Mutating a minibinder against a phage tail assembly protein

The target is a phage tail assembly protein from Bacillaceae, or possibly one domain of it.

Target sequence: MIEVKLTKPIEIDGKKIEVIKLDLEGLTGADILEVERELRANRTQFNILSQETQLAIAARASGIIADELQKLHWSDFLDVTAQVQLFLLGMESEEQETSEKQQ

Starting binder sequence: SIRPELEEFIKDFKAAAIKELAEKGLEDSKEAQDEADEMFRILLYEKSLELEEQERKEKEAQENN

Computed backbone of the complex, before any changes:
């Protein structure tokens, strides 16, 4: 579980949120497929460099919808999306080895 | 693992970007923030490619040992 401490807390439904908890390691293939379906529905594609991809993954990992995550101060938003990008970089390497080199 | 090096890069970029925007009076400019965010994603990716290539070369060295 990755925890991102906010420099500028946000309020969601009357609750003050000071930490974003990202359970990136708990995401399943089903979660990723659902993110891909959401992106296709919005006429985008899964791309580790896109804000839309990173935000969708963060939302599934945190249980906080993307619209609420967009309330983050930009430096806190950058921290959250950066942790997703780091996760995807590790997942990209492992998936490449597993799916392409499986013989 | 390349994660520690990437986390240091994130920290360094954030500190530099916040400082630069504040010095230019742009800390509340969404346009400046969006530009910094775009640059950051690209630079982090380029850094990750560099570190992944370094890790790959180390893995190949083990296999050819």
């Amino acid at each position: 579980m990755i925890e991102v401490k906010l420099t500028k807390p946000i309020e969601i439904d009357g609750k003050k949120i000071e930490v974003i908890k990202l359970d990136l390691e708990g995401l399943t293939g089903a979660d990723i497929l659902e993110v891909e379906r959401e992106l296709r529905a919005n006429r985008t594609q899964f791309n580790i460099l896109s804000q839309e991809t990173q935000l969708a993954i963060a939302a599934r990992a945190s249980g906080i919808i993307a619209d609420e995550l967009q309330k983050l101060h930009w430096s806190d938003f950058l921290d959250v999306t950066a942790q997703v990008q780091l996760f995807l970089l590790g997942m990209e390497s492992e998936e490449q080895e597993t799916s392409e080199k499986q013989q | 693992s390349i994660r520690p090096e990437l986390e240091e890069f994130i920290k360094d970029f954030k500190a530099a970007a916040i400082k630069e925007l504040a010095e230019k009076g742009l800390e509340d400019s969404k346009e400046a923030q969006d530009e910094a965010d775009e640059m950051f994603r690209i630079l982090l990716y380029e850094k990750s490619l560099e570190l992944e290539e370094q890790e790959r070369k180390e893995k190949e060295a083990q296999e050819n040992n």

All structures and binding outcomes here are computed predictions, with no affinity measurements behind them.

1. What does Phe40Asn do to the binder, whose Phe40 rests against target Leu78 and Ala82 from the second helix? Prediction: Affinity falls steeply, and the starting design remains the baseline, the best design so far. The candidate has no reliable placement on the target, probably because a small polar amide is a poor cover for this nonpolar patch.

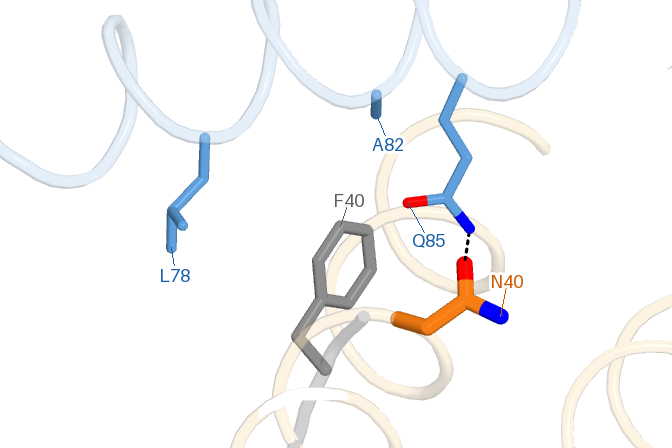
Phe40Asn beside target Leu78, Ala82 and Gln85, with the old side chain gray, the new one orange and target residues blue. Dashes in these pictures mark polar contacts in a single prediction; the text follows the consensus of the predictions, so the two can differ.

2. Binder Arg41 lies against target Gln51 and hydrogen-bonds to the backbone of target Leu49, while its own backbone bonds to target Gln85. How does Arg41Tyr compare? Prediction: Computed binding is about level, and the mutation is not kept. The tyrosine touches target Leu49, Gln51, Gln54, Thr81 and Gln85, hydrogen-bonding to Gln51 and Thr81. However, the binder shifts and its Arg3 and Leu44 lose their contacts, so gains and losses may cancel.

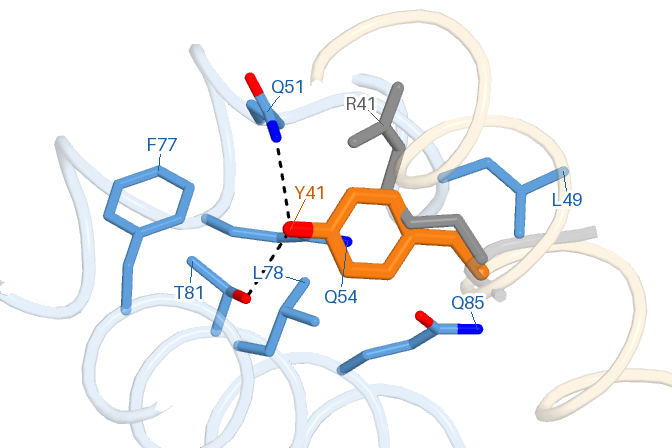
Arg41Tyr among target Leu49, Gln51, Gln54, Thr81 and Gln85.

3. What about Ile10Val/Ala17Leu in the first helix, where Ile10 meets target Ala82 and Leu86, and Ala17 meets target Trp74? Prediction: This is a poorer predicted binder, and the baseline stays. The shorter valine retains only Leu86, and the leucine hardly reaches Trp74 despite its size. That ring also loses binder Ile18 and gains binder Ala36. Looser packing at either site could be responsible.

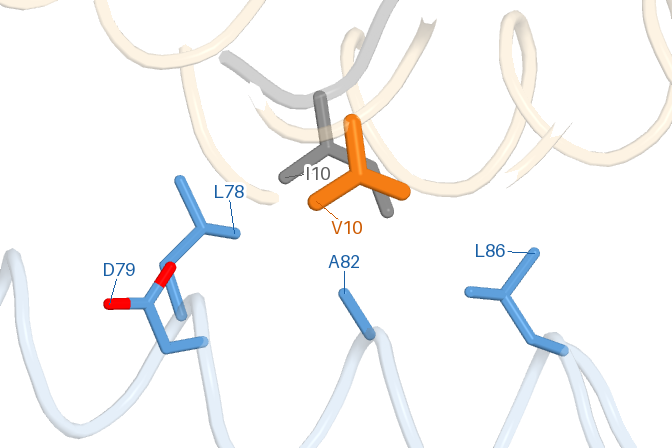
Ile10Val near target Leu78, Asp79, Ala82 and Leu86.

4. Binder Glu52 hydrogen-bonds to target Ser93. What follows from Glu52Leu? Prediction: Affinity is essentially unchanged, so Glu52 stays. The leucine settles against target Met91, and binder Asp37 picks up target Leu78. The new packing may offset the lost hydrogen bond, or the position may simply contribute little.

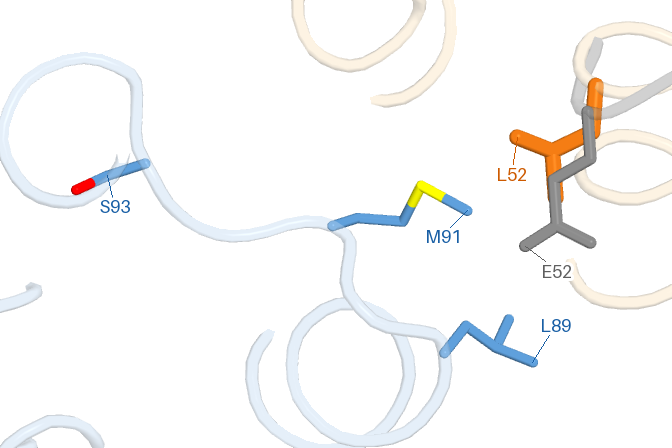
Glu52Leu with target Leu89, Met91 and Ser93.

5. How does Tyr45Val fare, given that the binder's tyrosine spans target Ile48, Leu49 and Leu89? Prediction: Computed binding goes down, and the candidate is dropped. Valine reaches only Leu49, and binder Arg3 comes away from target Leu86. Bridging these hydrophobic residues seems to require a larger side chain.

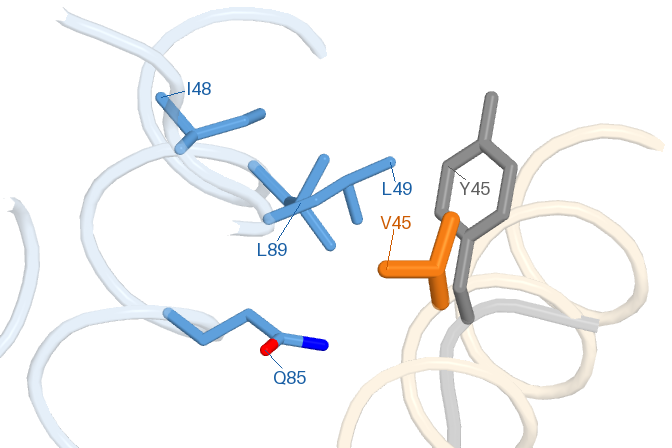
Tyr45Val facing target Ile48, Leu49, Gln85 and Leu89.

6. Binder Arg3 hydrogen-bonds to target Gln83 and leans on target Leu86, while binder Phe40 covers target Leu78 and Ala82. What does Arg3Leu/Phe40Val do? Prediction: The pair is expected to destabilize the complex severely and is set aside. No dependable bound structure emerges. Valine may be too short to fill the ring's space, but the loss of the arginine could also matter.

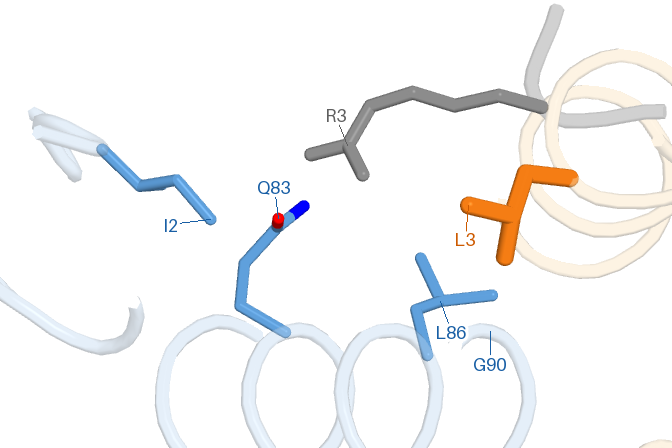
Arg3Leu near target Ile2, Gln83, Leu86 and Gly90.

7. What happens with Phe40Lys/Lys59Tyr, which replaces the ring over target Leu78 and Ala82 along with a binder lysine that has no lasting target contact? Prediction: The candidate is far inferior by the score and is not adopted. Its position on the target is uncertain. A charge on the nonpolar patch is the likelier cause, although the two mutations are not separated.

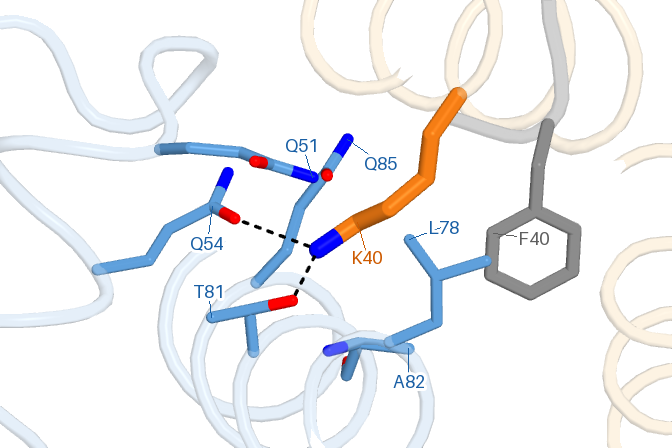
Phe40Lys among target Gln51, Gln54, Leu78, Thr81, Ala82 and Gln85.

8. And Phe40Asp/Lys59Arg, which gives the partner of target Leu78 and Ala82 a negative charge and keeps the noncontacting binder position 59 positive? Prediction: Affinity falls sharply, leaving the baseline in place. The complex cannot be modelled with confidence. Since lysine to arginine is a mild change, suspicion rests on the aspartate, which is short and costly to remove from water.

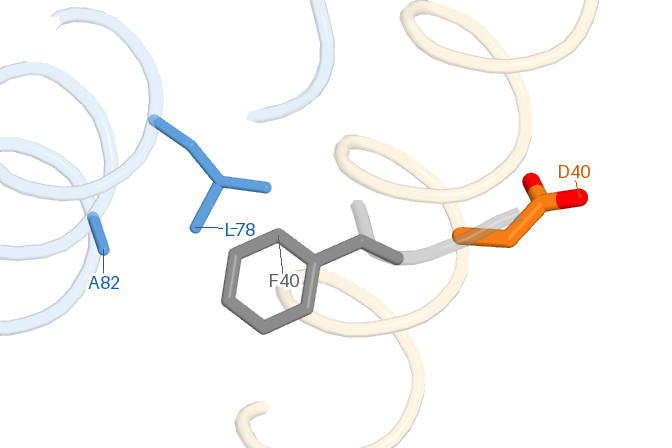
Phe40Asp, overlaid on the baseline's pose, with target Leu78 and Ala82.

9. Binder Gln33 touches target Trp74, and binder Phe40 touches target Leu78 and Ala82. What comes of Gln33Phe/Phe40His? Prediction: This is a much poorer predicted binder, and neither mutation is kept. Without a trustworthy pose, there is no telling whether the new phenylalanine meets Trp74. Histidine may be too polar for binder position 40, though either mutation could contribute.

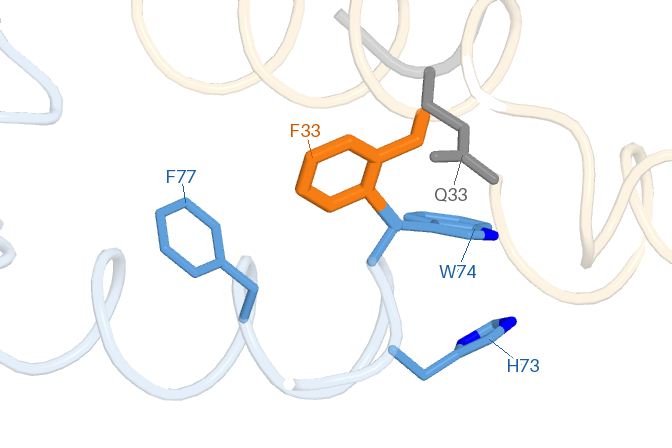
Gln33Phe beside target His73, Trp74 and Phe77.

10. What does Phe40Tyr do alone, adding a hydroxyl to the ring that contacts target Leu78 and Ala82? Prediction: Computed binding drops a long way, so the baseline holds. No convincing binding arrangement is found. An aromatic ring is apparently not sufficient, and the hydroxyl may crowd the site or lack a hydrogen-bond partner.

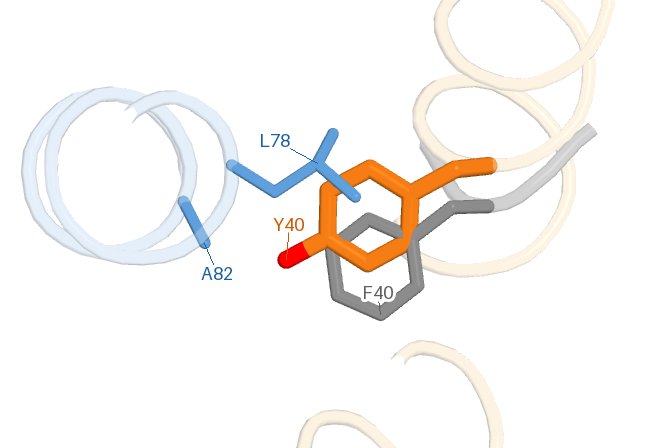
Phe40Tyr next to target Leu78 and Ala82.

11. Binder Lys14 runs along target Ser75, Leu78 and Asp79, forming a salt bridge with the aspartate. What is the effect of Lys14Asn? Prediction: The mutation is expected to destabilize the complex greatly and is discarded. The binder has no well-defined pose. Asparagine lacks both the charge for the salt bridge and the long carbon chain for packing, which plausibly explains the loss.

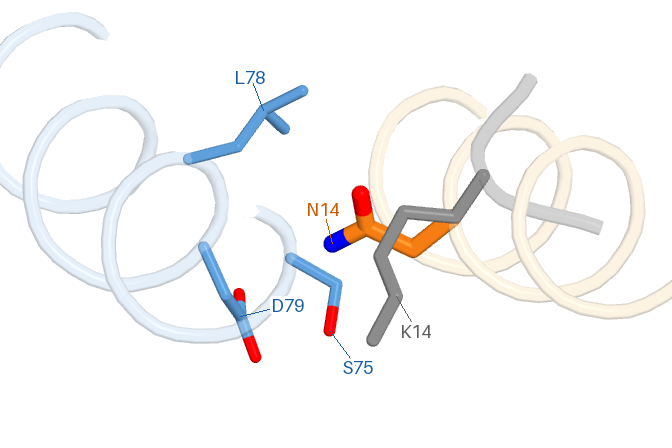
Lys14Asn with target Ser75, Leu78 and Asp79.

12. How does Tyr45Thr/Glu52Leu compare, replacing the ring on target Ile48, Leu49 and Leu89 and the glutamate bonded to target Ser93? Prediction: It is inferior by the score and goes no further. Threonine hydrogen-bonds to target Gln85 but retains only Leu49 of the hydrophobic trio, and the leucine finds no stable partner. Binder Arg3 and Arg41 lose their hydrogen bonds to target Gln83 and Gln85, respectively. Because Glu52Leu alone is neutral, losing the tyrosine is the probable cause.

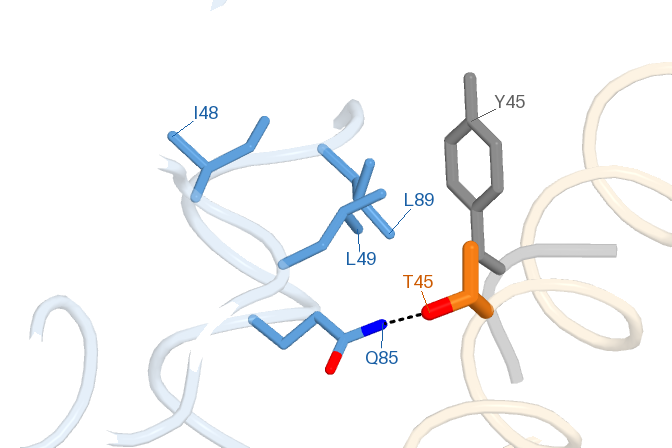
Tyr45Thr facing target Ile48, Leu49, Gln85 and Leu89.

13. What if Lys14His puts a ring in place of the lysine that touches target Ser75 and Leu78 and pairs with target Asp79? Prediction: Affinity falls heavily, and Lys14 stays. The modelled placement is too uncertain to give contacts. Histidine is shorter and mostly uncharged at neutral pH, so, like asparagine, it probably cannot replace the salt bridge.

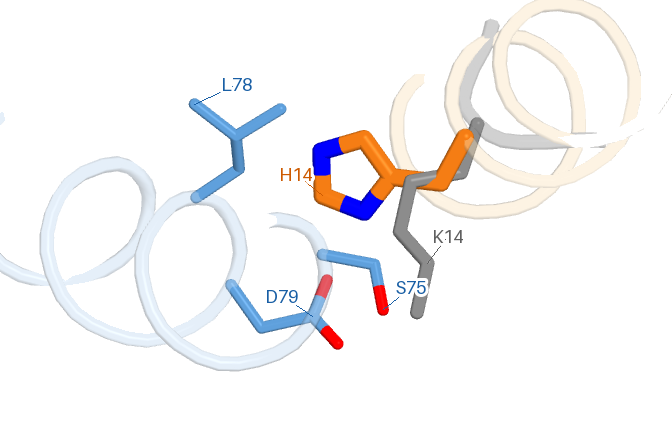
Lys14His with target Ser75, Leu78 and Asp79.

14. Binder Ser48 only grazes target Leu89. What does Ser48Tyr change? Prediction: Computed binding goes up, and this candidate becomes the baseline. The tyrosine lies against Leu89 and hydrogen-bonds both to its backbone and to target Ser93. Elsewhere, binder Ile2 gains target Leu86 and binder Asp37 gains target Leu78, while binder Arg3 loses its contacts. The larger side chain appears to span a gap that serine leaves open, bringing a hydroxyl within reach of partners.

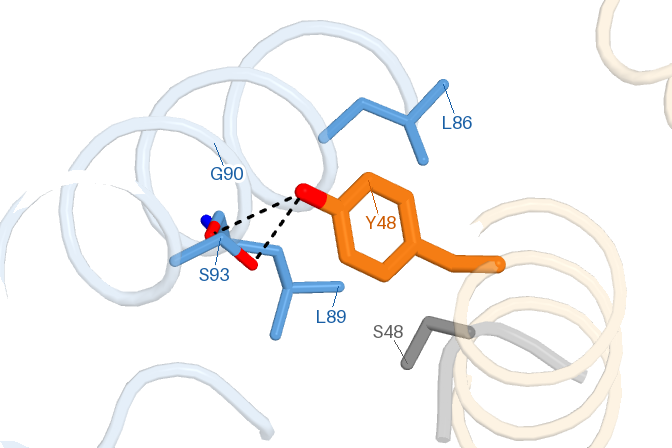
Ser48Tyr near target Leu86, Leu89, Gly90 and Ser93.

15. In this baseline, binder Asp37 hydrogen-bonds to target Gln51 and touches target Leu78, while binder Phe40 sits on target Leu78 and Ala82. What results from Asp37Leu/Phe40Leu? Prediction: The candidate is a far better predicted binder, and both mutations join Ser48Tyr in the baseline. Leu37 gives up the hydrogen bond and nestles against target Phe77 and Leu78, and Leu40 keeps the Leu78 contact. Binder Arg3 and Glu7 hydrogen-bond to target Gln83, and Arg3 replaces binder Ile2 on target Leu86. Exchanging a charge for a hydrophobic side chain beside Phe77 and Leu78 may drive the gain while position 40 stays nonpolar, but neither mutation is tested alone.

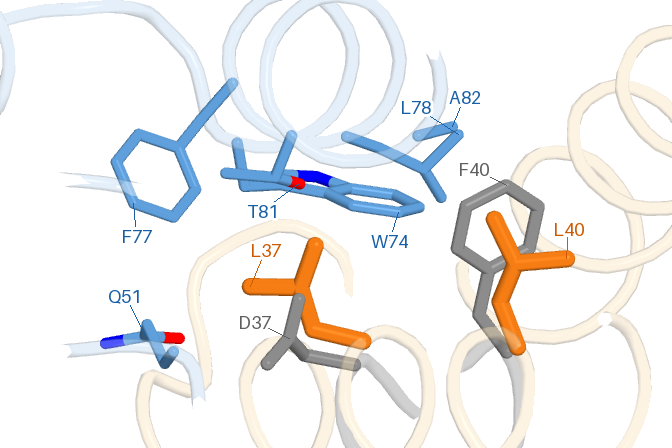
Asp37Leu/Phe40Leu among target Gln51, Trp74, Phe77, Leu78, Thr81 and Ala82.

16. What about Glu7Gly/Leu44Ala, where Glu7 bonds to target Gln83 and Leu44 rests on target Gln85 and Leu86? Prediction: Computed binding goes down drastically, and the pair is rejected. No credible docked structure remains. Both mutations strip away contacting side chains, and glycine may also weaken the first helix, but their shares of the loss are unknown.

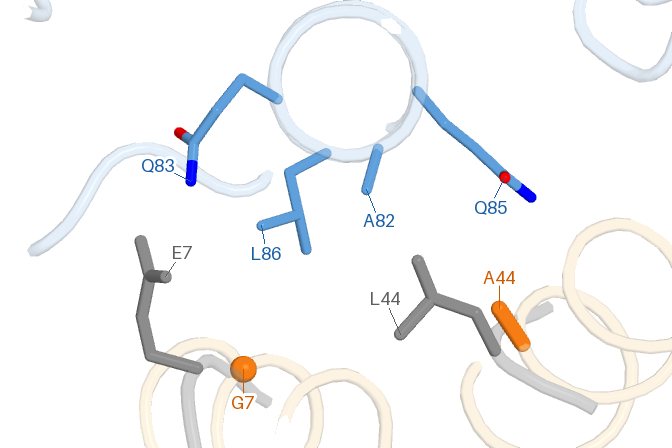
Glu7Gly/Leu44Ala with target Ala82, Gln83, Gln85 and Leu86.

17. Binder Leu40 now contacts target Leu78. How does Leu40Tyr fare? Prediction: Affinity falls, so leucine is retained. Tyrosine touches target Ala82 as well as Leu78, so the contacts alone do not explain the decline. As with Phe40Tyr, the hydroxyl may be poorly suited to nonpolar surroundings.

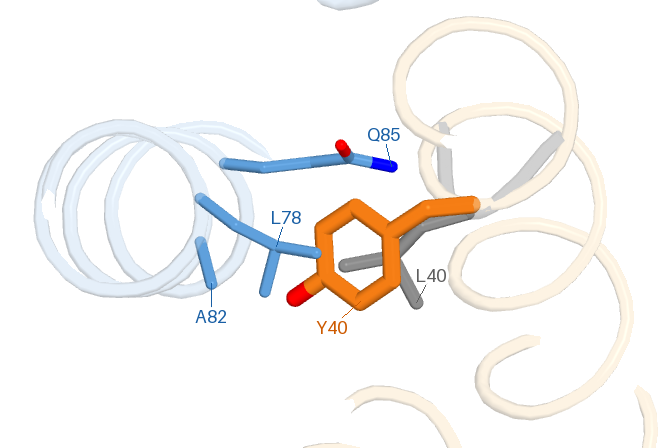
Leu40Tyr beside target Leu78, Ala82 and Gln85.

18. Binder Ile10 meets target Ala82 and Leu86, whereas binder Lys59 has no consistent partner on the target. What does Ile10Val/Lys59Arg do? Prediction: The candidate is comparable by the score, and the baseline is unchanged. Valine keeps only Ala82, and the arginine makes no lasting contact. Binder Arg41 gains target Gln54, but binder Glu7, Lys14 and Tyr48 lose their links to target Gln83, Ser75 and the Leu89 backbone, respectively, at little apparent cost. This tolerance hints that Ala17Leu caused the loss in candidate 3, though the baselines differ.

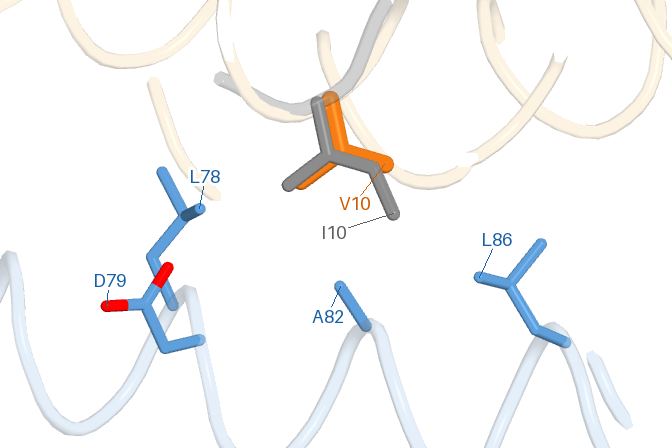
Ile10Val with target Leu78, Asp79, Ala82 and Leu86.

The best design overall is candidate 15, which carries Asp37Leu/Phe40Leu/Ser48Tyr. It is a far better predicted binder than the starting design, and its interface is modelled with confidence.

Final binder sequence: SIRPELEEFIKDFKAAAIKELAEKGLEDSKEAQDEALEMLRILLYEKYLELEEQERKEKEAQENN

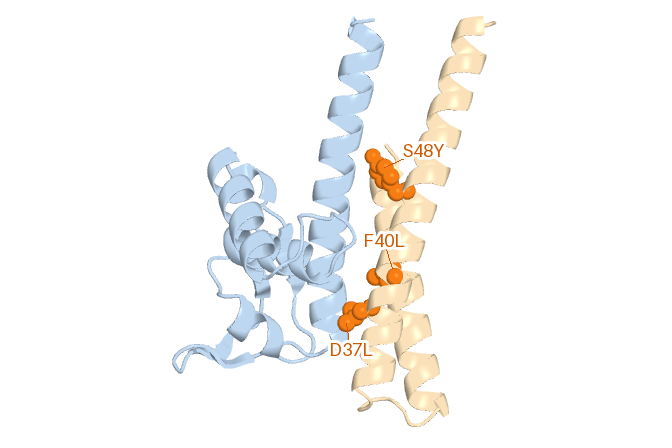
The whole final complex, with the target pale blue, the binder pale orange and the Asp37Leu/Phe40Leu/Ser48Tyr side chains as orange spheres.

What does this target want from a binder? The predictions favor hydrophobic cover along its helical surface from Trp74 to Leu89, supported by well-placed polar contacts. Over target Phe77 and Leu78, they favor leucines at binder positions 37 and 40, a benefit seen only as a pair. Around target Leu89, they favor large side chains: binder Tyr45 bridges to target Leu49, and binder Tyr48 combines packing with hydrogen bonds. At binder position 14 they favor lysine, whose length and positive charge suit target Asp79.

The predictions argue against polar or charged residues at binder position 40, including tyrosine, and against small residues at 45, asparagine or histidine at 14, and trimming Glu7 and Leu44 together. Enlarging binder Ala17 beside target Trp74 is also suspect, though less clearly. Arg41Tyr, Glu52Leu and Ile10Val/Lys59Arg are tolerated without predicted gain, and the first of these shows that new contacts at one position need not improve the interface as a whole.